Student: The binder covers a patch of strands, a short loop and one side of a helix on a DUF2922 domain-containing protein from Phascolarctobacterium.

The target sequence is: MNVEKNLELYFKNEKGKTVTLVVKEPADGLELATVANAQKEIVAANVFTTSGGDLKEAAGASYVTKDVEPLA

The starting antibody Fv is: VH: QVQLQQPGAELVRPGASVKLSCKASGYTFTTAYINWFKQRPDQGLEWIGRILPYSDYTHYNQKFKDKAILTVDRSSSTAYMQLSSLTSEDSAVYYCTRAPIEYTPRNNNVYWGQGTSVTVSS VL: DVVMTQTPLSLPVSLGDQASISCRSSQTLDDDDGDIDLHWYLQKPGQSPKLLIYKASNRASGVPDRFSGSGSGTDFTLKISRVEAEDLGVYFCSQDKYDTETFGGGTKLEIK

This is the structural model for those sequences.
């Protein structure tokens, strides 16, 4: 049984479209303020360009767990 | 059940300011936009702006950028709109809404408060 | 700002009739991903507005299937296949594709 745990970081770009950055193997129990501040720093650094322009807004984050069970 | 609680009425004098509240419950406050709207019978609905409680990111209708200030208090799940330099043109019903960041089949509803009637009179 | 024009301003009907409300935008509401950022609301007398249709054609949860939305680009239609008394009120279209969200002036659905 393979369990994959990621932290998905959501942003809005200049065209208002959602862009997701995925953090593999994140620390458990990250607080909202810590993650939101990190996302604001990513926006301020302006180092990502997407088809809809630069990142403009930190729009949320989720822990996402994927449990993969092979058949047979 | 999603609910947005707004006070029913505010009576204010010209030139003053008022801070309208919008208490959210029934969902995780940081996961959706709070929008604010102005409705007058003769001018329909106007969008004032929105705030995302997750990040405090605000986006204003240019018409209202010098009139309204949107804030949130995450600890009390309450959004606020301060209206300044009030005139008779500001007399209206003001609604807050909870709207999804992105519409999906699982997250496609917009919930409206009951509105606050603001009356500006001398 | 994107101008949203609704017709008619008033739509008198008999219960059981089909009703059709038009909304036009001054700019295309189609986005690059194929979504259409046009929404429909109903405000019943004495109530706050409620979302009926999102993204031009999708019914919000709990909205009866007699409501349908269609259109793309700049021309949109809301249809009610059989009007019921609970459908009476003012219908608004709105767009949120551009910087400022804007609304049509409303269409009052009322009994003849």
């Amino acid at each position: 049984m393979n369990v994959e745990k990621n932290l998905e970081l959501y942003f809005k770009n200049e065209k208002g479209k959602t862009v997701t950055l995925v953090v593999k193997e994140p620390a458990d129990g990250l607080e909202l303020a810590t993650v939101a501040n990190a996302q604001k720093e990513i926006v301020a650094a302006n180092v990502f360009t997407t088809s809809g322009g630069d990142l403009k807004e930190a729009a949320g984050a989720s822990y996402v767990t994927k449990d993969v069970e092979p058949l047979a | 059940q999603v609910q947005l609680q707004q006070p029913g009425a505010e009576l204010v004098r010209p030139g003053a300011s008022v801070k309208l509240s919008c208490k959210a419950s029934g969902y995780t406050f940081t996961t959706a936009y709070i929008n604010w709207f102005k409705q007058r019978p003769d001018q329909g609905l106007e969008w004032i702006g929105r705030i995302l409680p997750y990040s405090d990111y605000t986006h204003y209708n240019q018409k209202f950028k010098d009139k309204a200030i949107l804030t949130v208090d995450r600890s009390s799940s309450t959004a606020y709109m301060q209206l300044s330099s009030l005139t008779s043109e500001d007399s209206a019903v003001y609604y807050c809404t909870r709207a999804p960041i992105e519409y999906t089949p699982r997250n496609n509803n917009v919930y409206w408060g009951q509105g606050t009637s603001v009356t500006v009179s001398s | 700002d994107v101008v949203m024009t609704q017709t008619p301003l008033s739509l008198p009907v008999s219960l059981g009739d089909q009703a059709s409300i038009s909304c036009r935008s001054s700019q295309t509401l189609d986005d690059d991903d194929g979504d259409i950022d046009l929404h429909w609301y109903l405000q019943k007398p004495g109530q706050s507005p409620k979302l009926l249709i999102y993204k031009a054609s999708n019914r919000a949860s709990g909205v009866p299937d007699r409501f349908s939305g269609s259109g793309s680009g700049t021309d949109f239609t809301l249809k009610i296949s059989r009007v019921e008394a609970e459908d009476l009120g003012v219908y608004f279209c709105s767009q949120d594709k551009y910087d400022t969200e804007t609304f049509g002036g409303g269409t009052k659905l009322e009994i003849k």

How are its variants judged?

Tutor: Every structure and outcome here comes from computation, not measurement. Each step is compared with the incumbent, the best design so far. Binder residues carry VH or VL, target residues have no prefix, and numbering is sequential along each chain.

Student: What is the expected outcome of VH Y57F + VH I101L + VL K97D? VH Y57 rests against E57, the VH I101 backbone hydrogen-bonds to K12, and VL K97 has no stable contact.

Tutor: Binding is likely improved, and this becomes the incumbent. The old contacts persist, VH F57 adds K56, and VH L101 adds A59. VL D97 finds no partner, but VL Y98 now touches K12 and K15, and VH E102 forms a salt bridge with K12. Less positive charge may suit this lysine-rich patch, though no substitution is isolated.

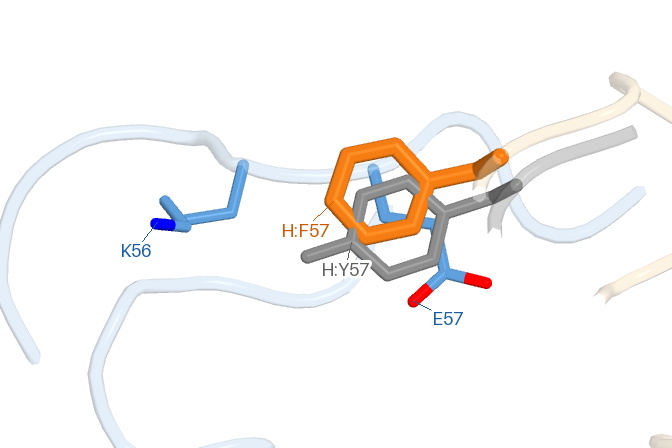
VH Y57F beside K56 and E57, with the old side chain gray, the new one orange and target residues blue. These views use one predicted model apiece and draw its polar contacts as dashes; the description keeps to bonds found in a majority of the models.

Student: VH T30 touches L32 on the helix. Does VH T30I outperform the incumbent?

Tutor: No, it is predicted to underperform. Isoleucine still touches L32, while VL D33 loses its salt bridge to K17. The local contacts don't explain that distant loss.

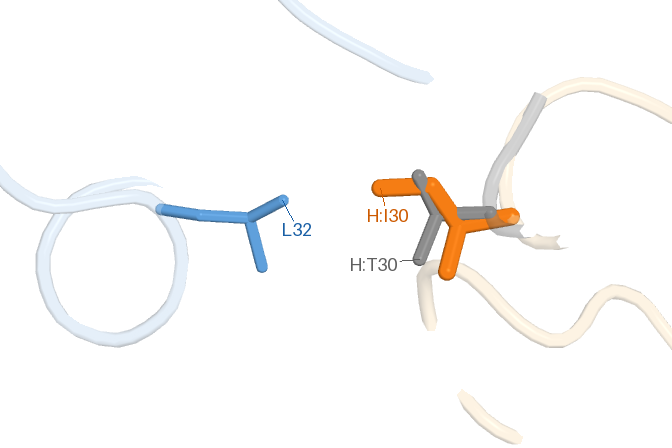
VH T30I beside L32.

Student: Would VH Y54F + VL D35E hurt binding? VH Y54 nestles among L32, A36, Q39 and A58 through G60, hydrogen-bonding to Q39, while VL D35 pairs with K17.

Tutor: Yes, it's predicted to hurt. Phenylalanine loses the hydrogen bond but adds A61, and glutamate keeps the salt bridge. Either the missing hydroxyl or the longer acid could be responsible.

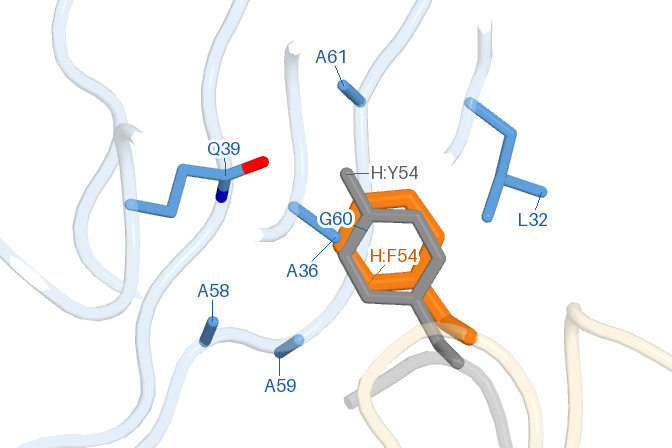
VH Y54F among L32, A36, Q39 and A58 through A61.

Student: VH S55 hydrogen-bonds to K40 and the A58 backbone. VL Y98 lies against K12, E14, K15, G16 and K56 and hydrogen-bonds to E57. After VH S55T + VL Y98N, does binding go down?

Tutor: Yes, predicted binding falls sharply. Threonine holds K40 but loses the A58 bond, and asparagine only bonds to the E14 backbone. VH L52 also leaves A59, and VH E102 loses its K12 salt bridge. Removing the broad ring and branching the small serine could both contribute.

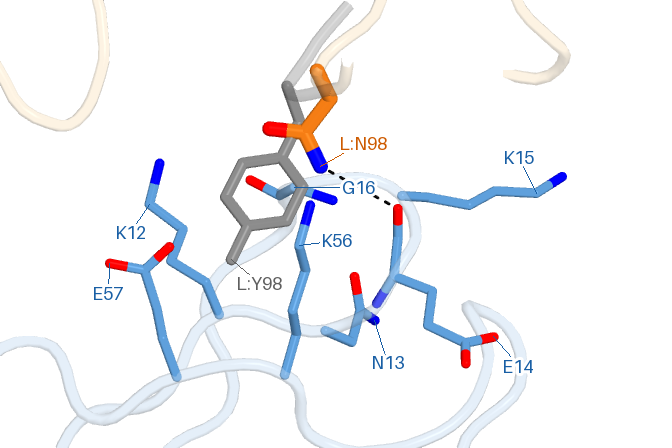
VL Y98N near K12 through G16, K56 and E57.

Student: What should I expect from VH L101F + VL D33E? VH L101 touches A59 and bonds through its backbone to K12, and VL D33 pairs with K17.

Tutor: Binding is likely much impaired. No reliable arrangement of the complex emerges, so crowding by the larger ring is only a guess.

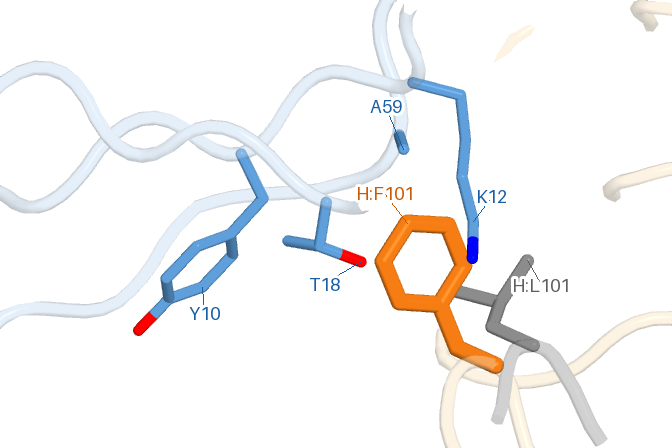
VH L101F with Y10, K12, T18 and A59.

Student: Does VH Y33N + VH F57H + VL Y98T beat the incumbent? Both tyrosines hydrogen-bond to E57, VL Y98 also covers the loop around K15, and VH F57 touches K56 and E57.

Tutor: No, it is predicted to do far worse, and its placement is uncertain. Replacing three large rings around E57 plausibly removes too much packing and hydrogen bonding.

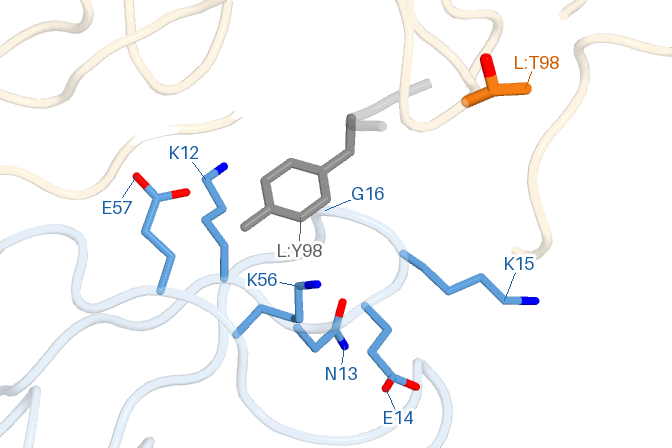
VL Y98T laid onto the incumbent's pose, near K12 through G16, K56 and E57.

Student: Would VH F57E alone hurt, replacing the ring against K56 and E57?

Tutor: Yes, it should weaken binding. Glutamate touches only E57. VH Y33 loses its packing with E57, VL Y98 its packing with K15, and VH E102 its K12 salt bridge. An acid beside E57 probably repels it and unsettles the neighbors.

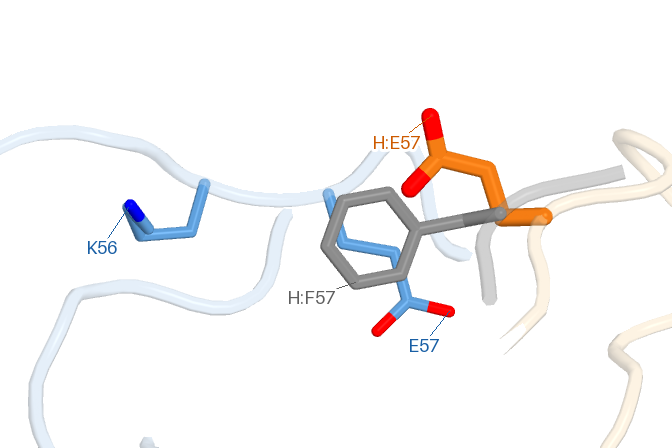
VH F57E beside K56 and E57.

Student: VL D33 forms a salt bridge with K17. Does binding drop after VL D33Y?

Tutor: No, predicted binding stays level, and the incumbent stays. Tyrosine trades the salt bridge for a hydrogen bond to S51. That may compensate, or neighboring VL aspartates may suffice for K17.

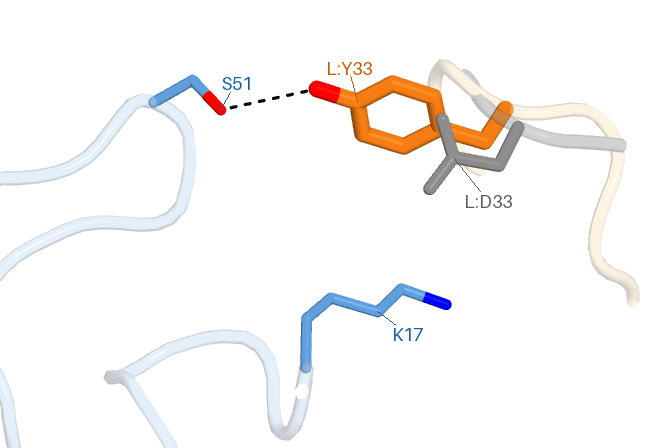
VL D33Y with K17 and S51.

Student: What is expected of VH Y54F + VL T100S? VH Y54 sits between helix and strand, bonded to Q39, while VL T100 makes no lasting contact.

Tutor: Binding is likely improved, and both substitutions carry forward. Phenylalanine keeps the packing without the hydrogen bond, and serine has no steady partner either. The hydroxyl thus looks dispensable, casting suspicion on VL D35E earlier, but the contacts don't explain this gain.

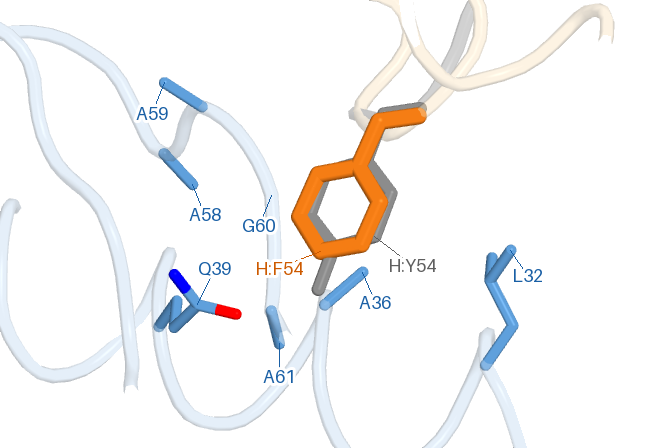
VH Y54F amid L32, A36, Q39 and A58 through A61.

Student: Does VH F54L + VH L101F + VL D33N outperform this incumbent? The old residues respectively fill that helix-strand site, bond to K12 and pair with K17.

Tutor: No, it is predicted to underperform badly, with no trustworthy pose. Leucine may underfill the site, and VH L101F again accompanies a large loss, though neither is tested alone.

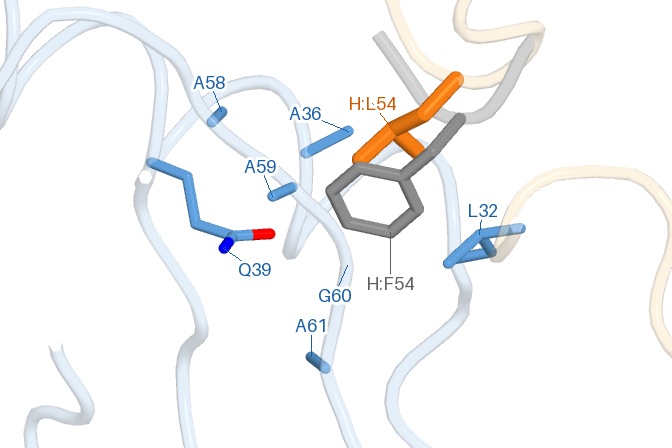
VH F54L among L32, A36, Q39 and A58 through A61.

Student: VH L52 leans on A59. Would VH L52N hurt?

Tutor: No, it is predicted to help, and it joins the incumbent. Asparagine still touches A59 and adds hydrogen bonds to E57 and the A59 backbone, while VH F54 reaches A61. The amide probably satisfies polar groups along the strand that leucine cannot.

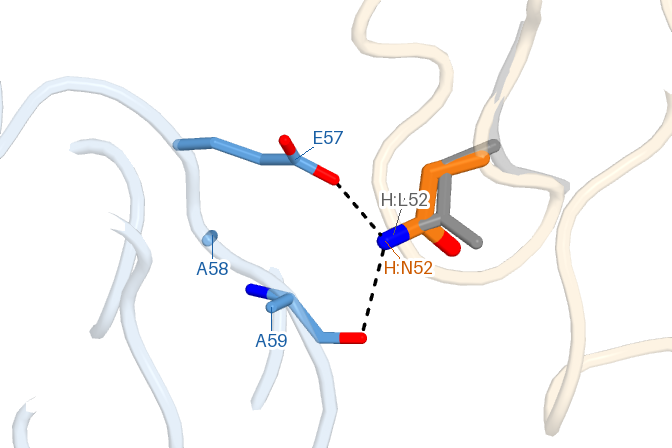
VH L52N beside E57, A58 and A59.

Student: VH Y33 bonds to E57, VH F57 touches K56 and E57, and VH E102 engages K12 and T18. Does binding fall after VH Y33R + VH F57R + VH E102K?

Tutor: Yes, computed binding falls steeply, leaving no dependable pose. Arginine might seem suited to E57, but so much positive charge probably repels the surrounding lysines.

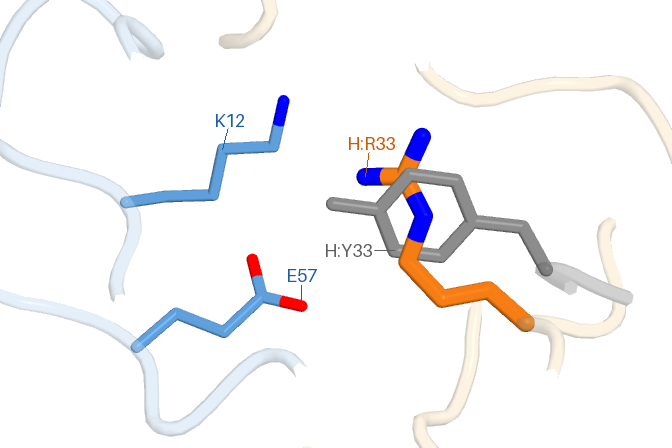
VH Y33R laid onto the incumbent's pose, beside K12 and E57.

Student: What is the outlook for VH S55D? The serine touches A58 and bonds to its backbone, while its own backbone bonds to K40.

Tutor: Binding is likely much impaired. Aspartate keeps those bonds and packs against K40, but sits close to E57. VH N52 shifts its backbone partner from A59 to A58. Repulsion from E57 seems to outweigh any benefit, including new VL Y98 packing against E14 and E57.

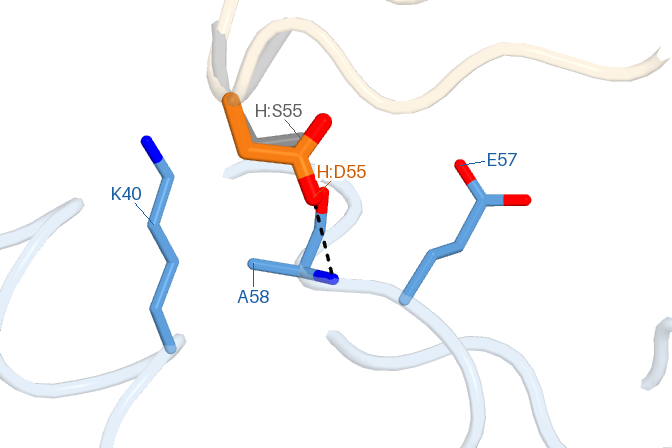
VH S55D with K40, E57 and A58.

Student: Does VH Y33A + VH S55V + VH F57H do better than the incumbent? Both old rings touch E57, and the serine bonds to K40 and A58.

Tutor: No, it is predicted to do far worse. Alanine loses steady contact, valine touches K40 without either hydrogen bond, and histidine touches only E57. Despite some new contacts from VH N52 and VH L101, polar links to A59, T18 and K17 disappear, suggesting a wider disturbance.

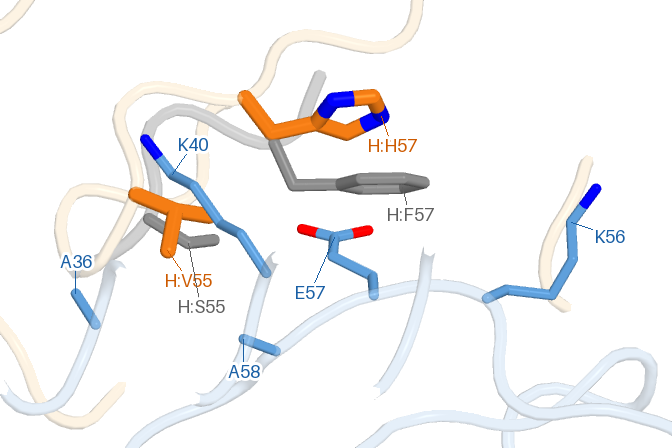
VH S55V + VH F57H near A36, K40, K56, E57 and A58.

Student: Would VH N52R + VH S55E + VH L101N hurt? VH N52 bonds to E57 and A59, VH S55 to K40 and A58, and VH L101 to K12.

Tutor: Yes, it's predicted to hurt greatly, and no convincing pose emerges. Long side chains may not fit against the strand, and glutamate could repel E57.

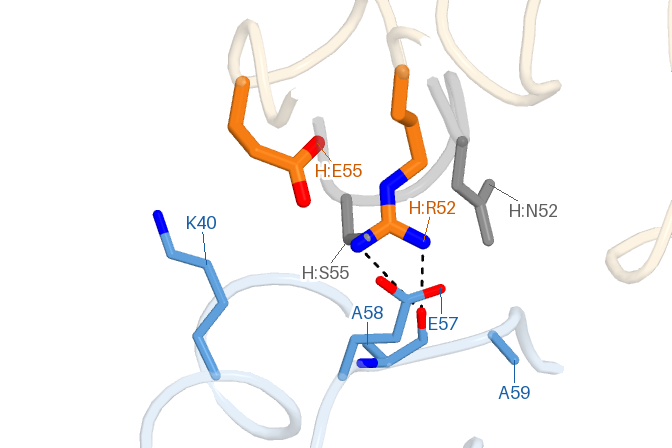
VH N52R + VH S55E with K40, E57, A58 and A59.

Student: VH F57 touches K56 and E57, and VH L101 contacts K12 and A59. Does binding go down with the reversions VH F57Y + VH L101I?

Tutor: No, it is expected to stay level, so the incumbent stands. The contacts are unchanged, suggesting either pair serves. This hints that VL K97D matters in the first step, although the background now differs.

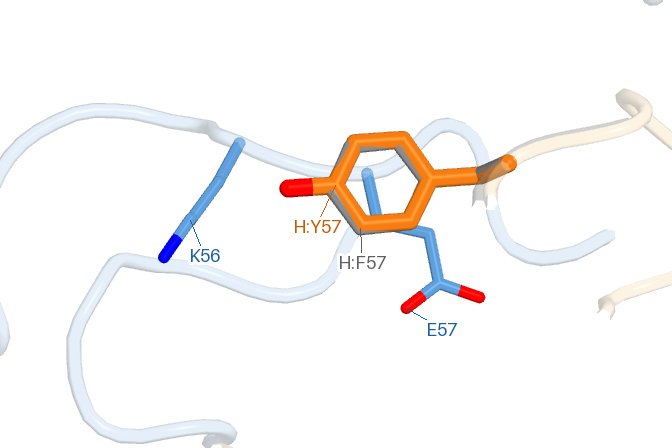
VH F57Y beside K56 and E57.

Student: What is expected from VH T30V + VH F54Y + VH F57G? VH T30 touches L32, VH F54 spans helix and strand, and VH F57 covers K56 and E57.

Tutor: Binding is likely much impaired. Valine keeps L32, tyrosine regains the Q39 bond but loses A58 and A61, and glycine has no stable contact. VL D33 loses its K17 salt bridge, and VL Y98 leaves K15. The missing ring is a plausible cause, but it isn't isolated.

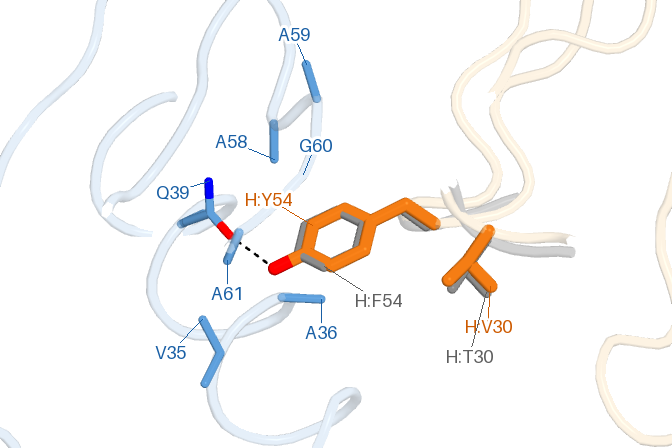
VH F54Y + VH T30V with V35, A36, Q39 and A58 through A61.

Student: Which design is best overall?

Tutor: The one carrying VH L52N + VH Y54F + VH Y57F + VH I101L + VL K97D + VL T100S. It is predicted to bind far better than the start, with a confidently modelled interface.

Its sequence is: VH: QVQLQQPGAELVRPGASVKLSCKASGYTFTTAYINWFKQRPDQGLEWIGRINPFSDFTHYNQKFKDKAILTVDRSSSTAYMQLSSLTSEDSAVYYCTRAPLEYTPRNNNVYWGQGTSVTVSS VL: DVVMTQTPLSLPVSLGDQASISCRSSQTLDDDDGDIDLHWYLQKPGQSPKLLIYKASNRASGVPDRFSGSGSGTDFTLKISRVEAEDLGVYFCSQDDYDSETFGGGTKLEIK

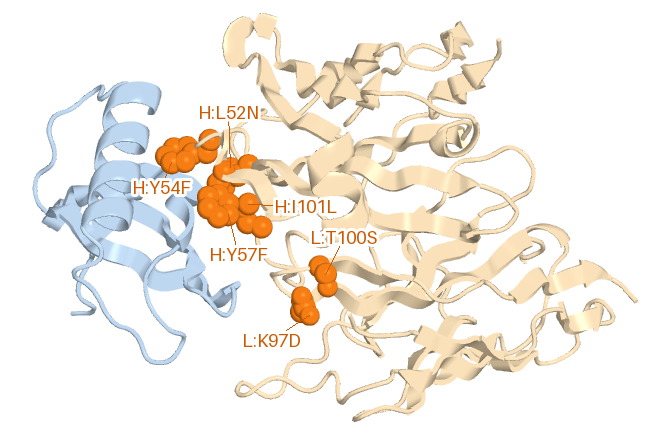
The final complex, with the target pale blue, the binder pale orange and side chains that differ from the start as orange spheres.

Student: What does this target want from a binder?

Tutor: The predictions favor an aromatic ring at VH 54 between helix and strand, with asparagine at VH 52 and serine at VH 55 bonding to the strand's backbone. Around E57 they favor VH Y33, VL Y98 and phenylalanine or tyrosine at VH 57. Threonine suits VH 30, and leucine or isoleucine suits VH 101. Acids at VH 102 and VL 31 through 33 meet K12, K15 and K17, though VL 33 tolerates tyrosine.

They disfavor acids at VH 55 or VH 57, beside E57, and isoleucine at VH 30. Less certainly, since the evidence comes from combined substitutions, they argue against stripping away the rings, enlarging VH 55 or VH 101, and aiming positive charge at the lysines.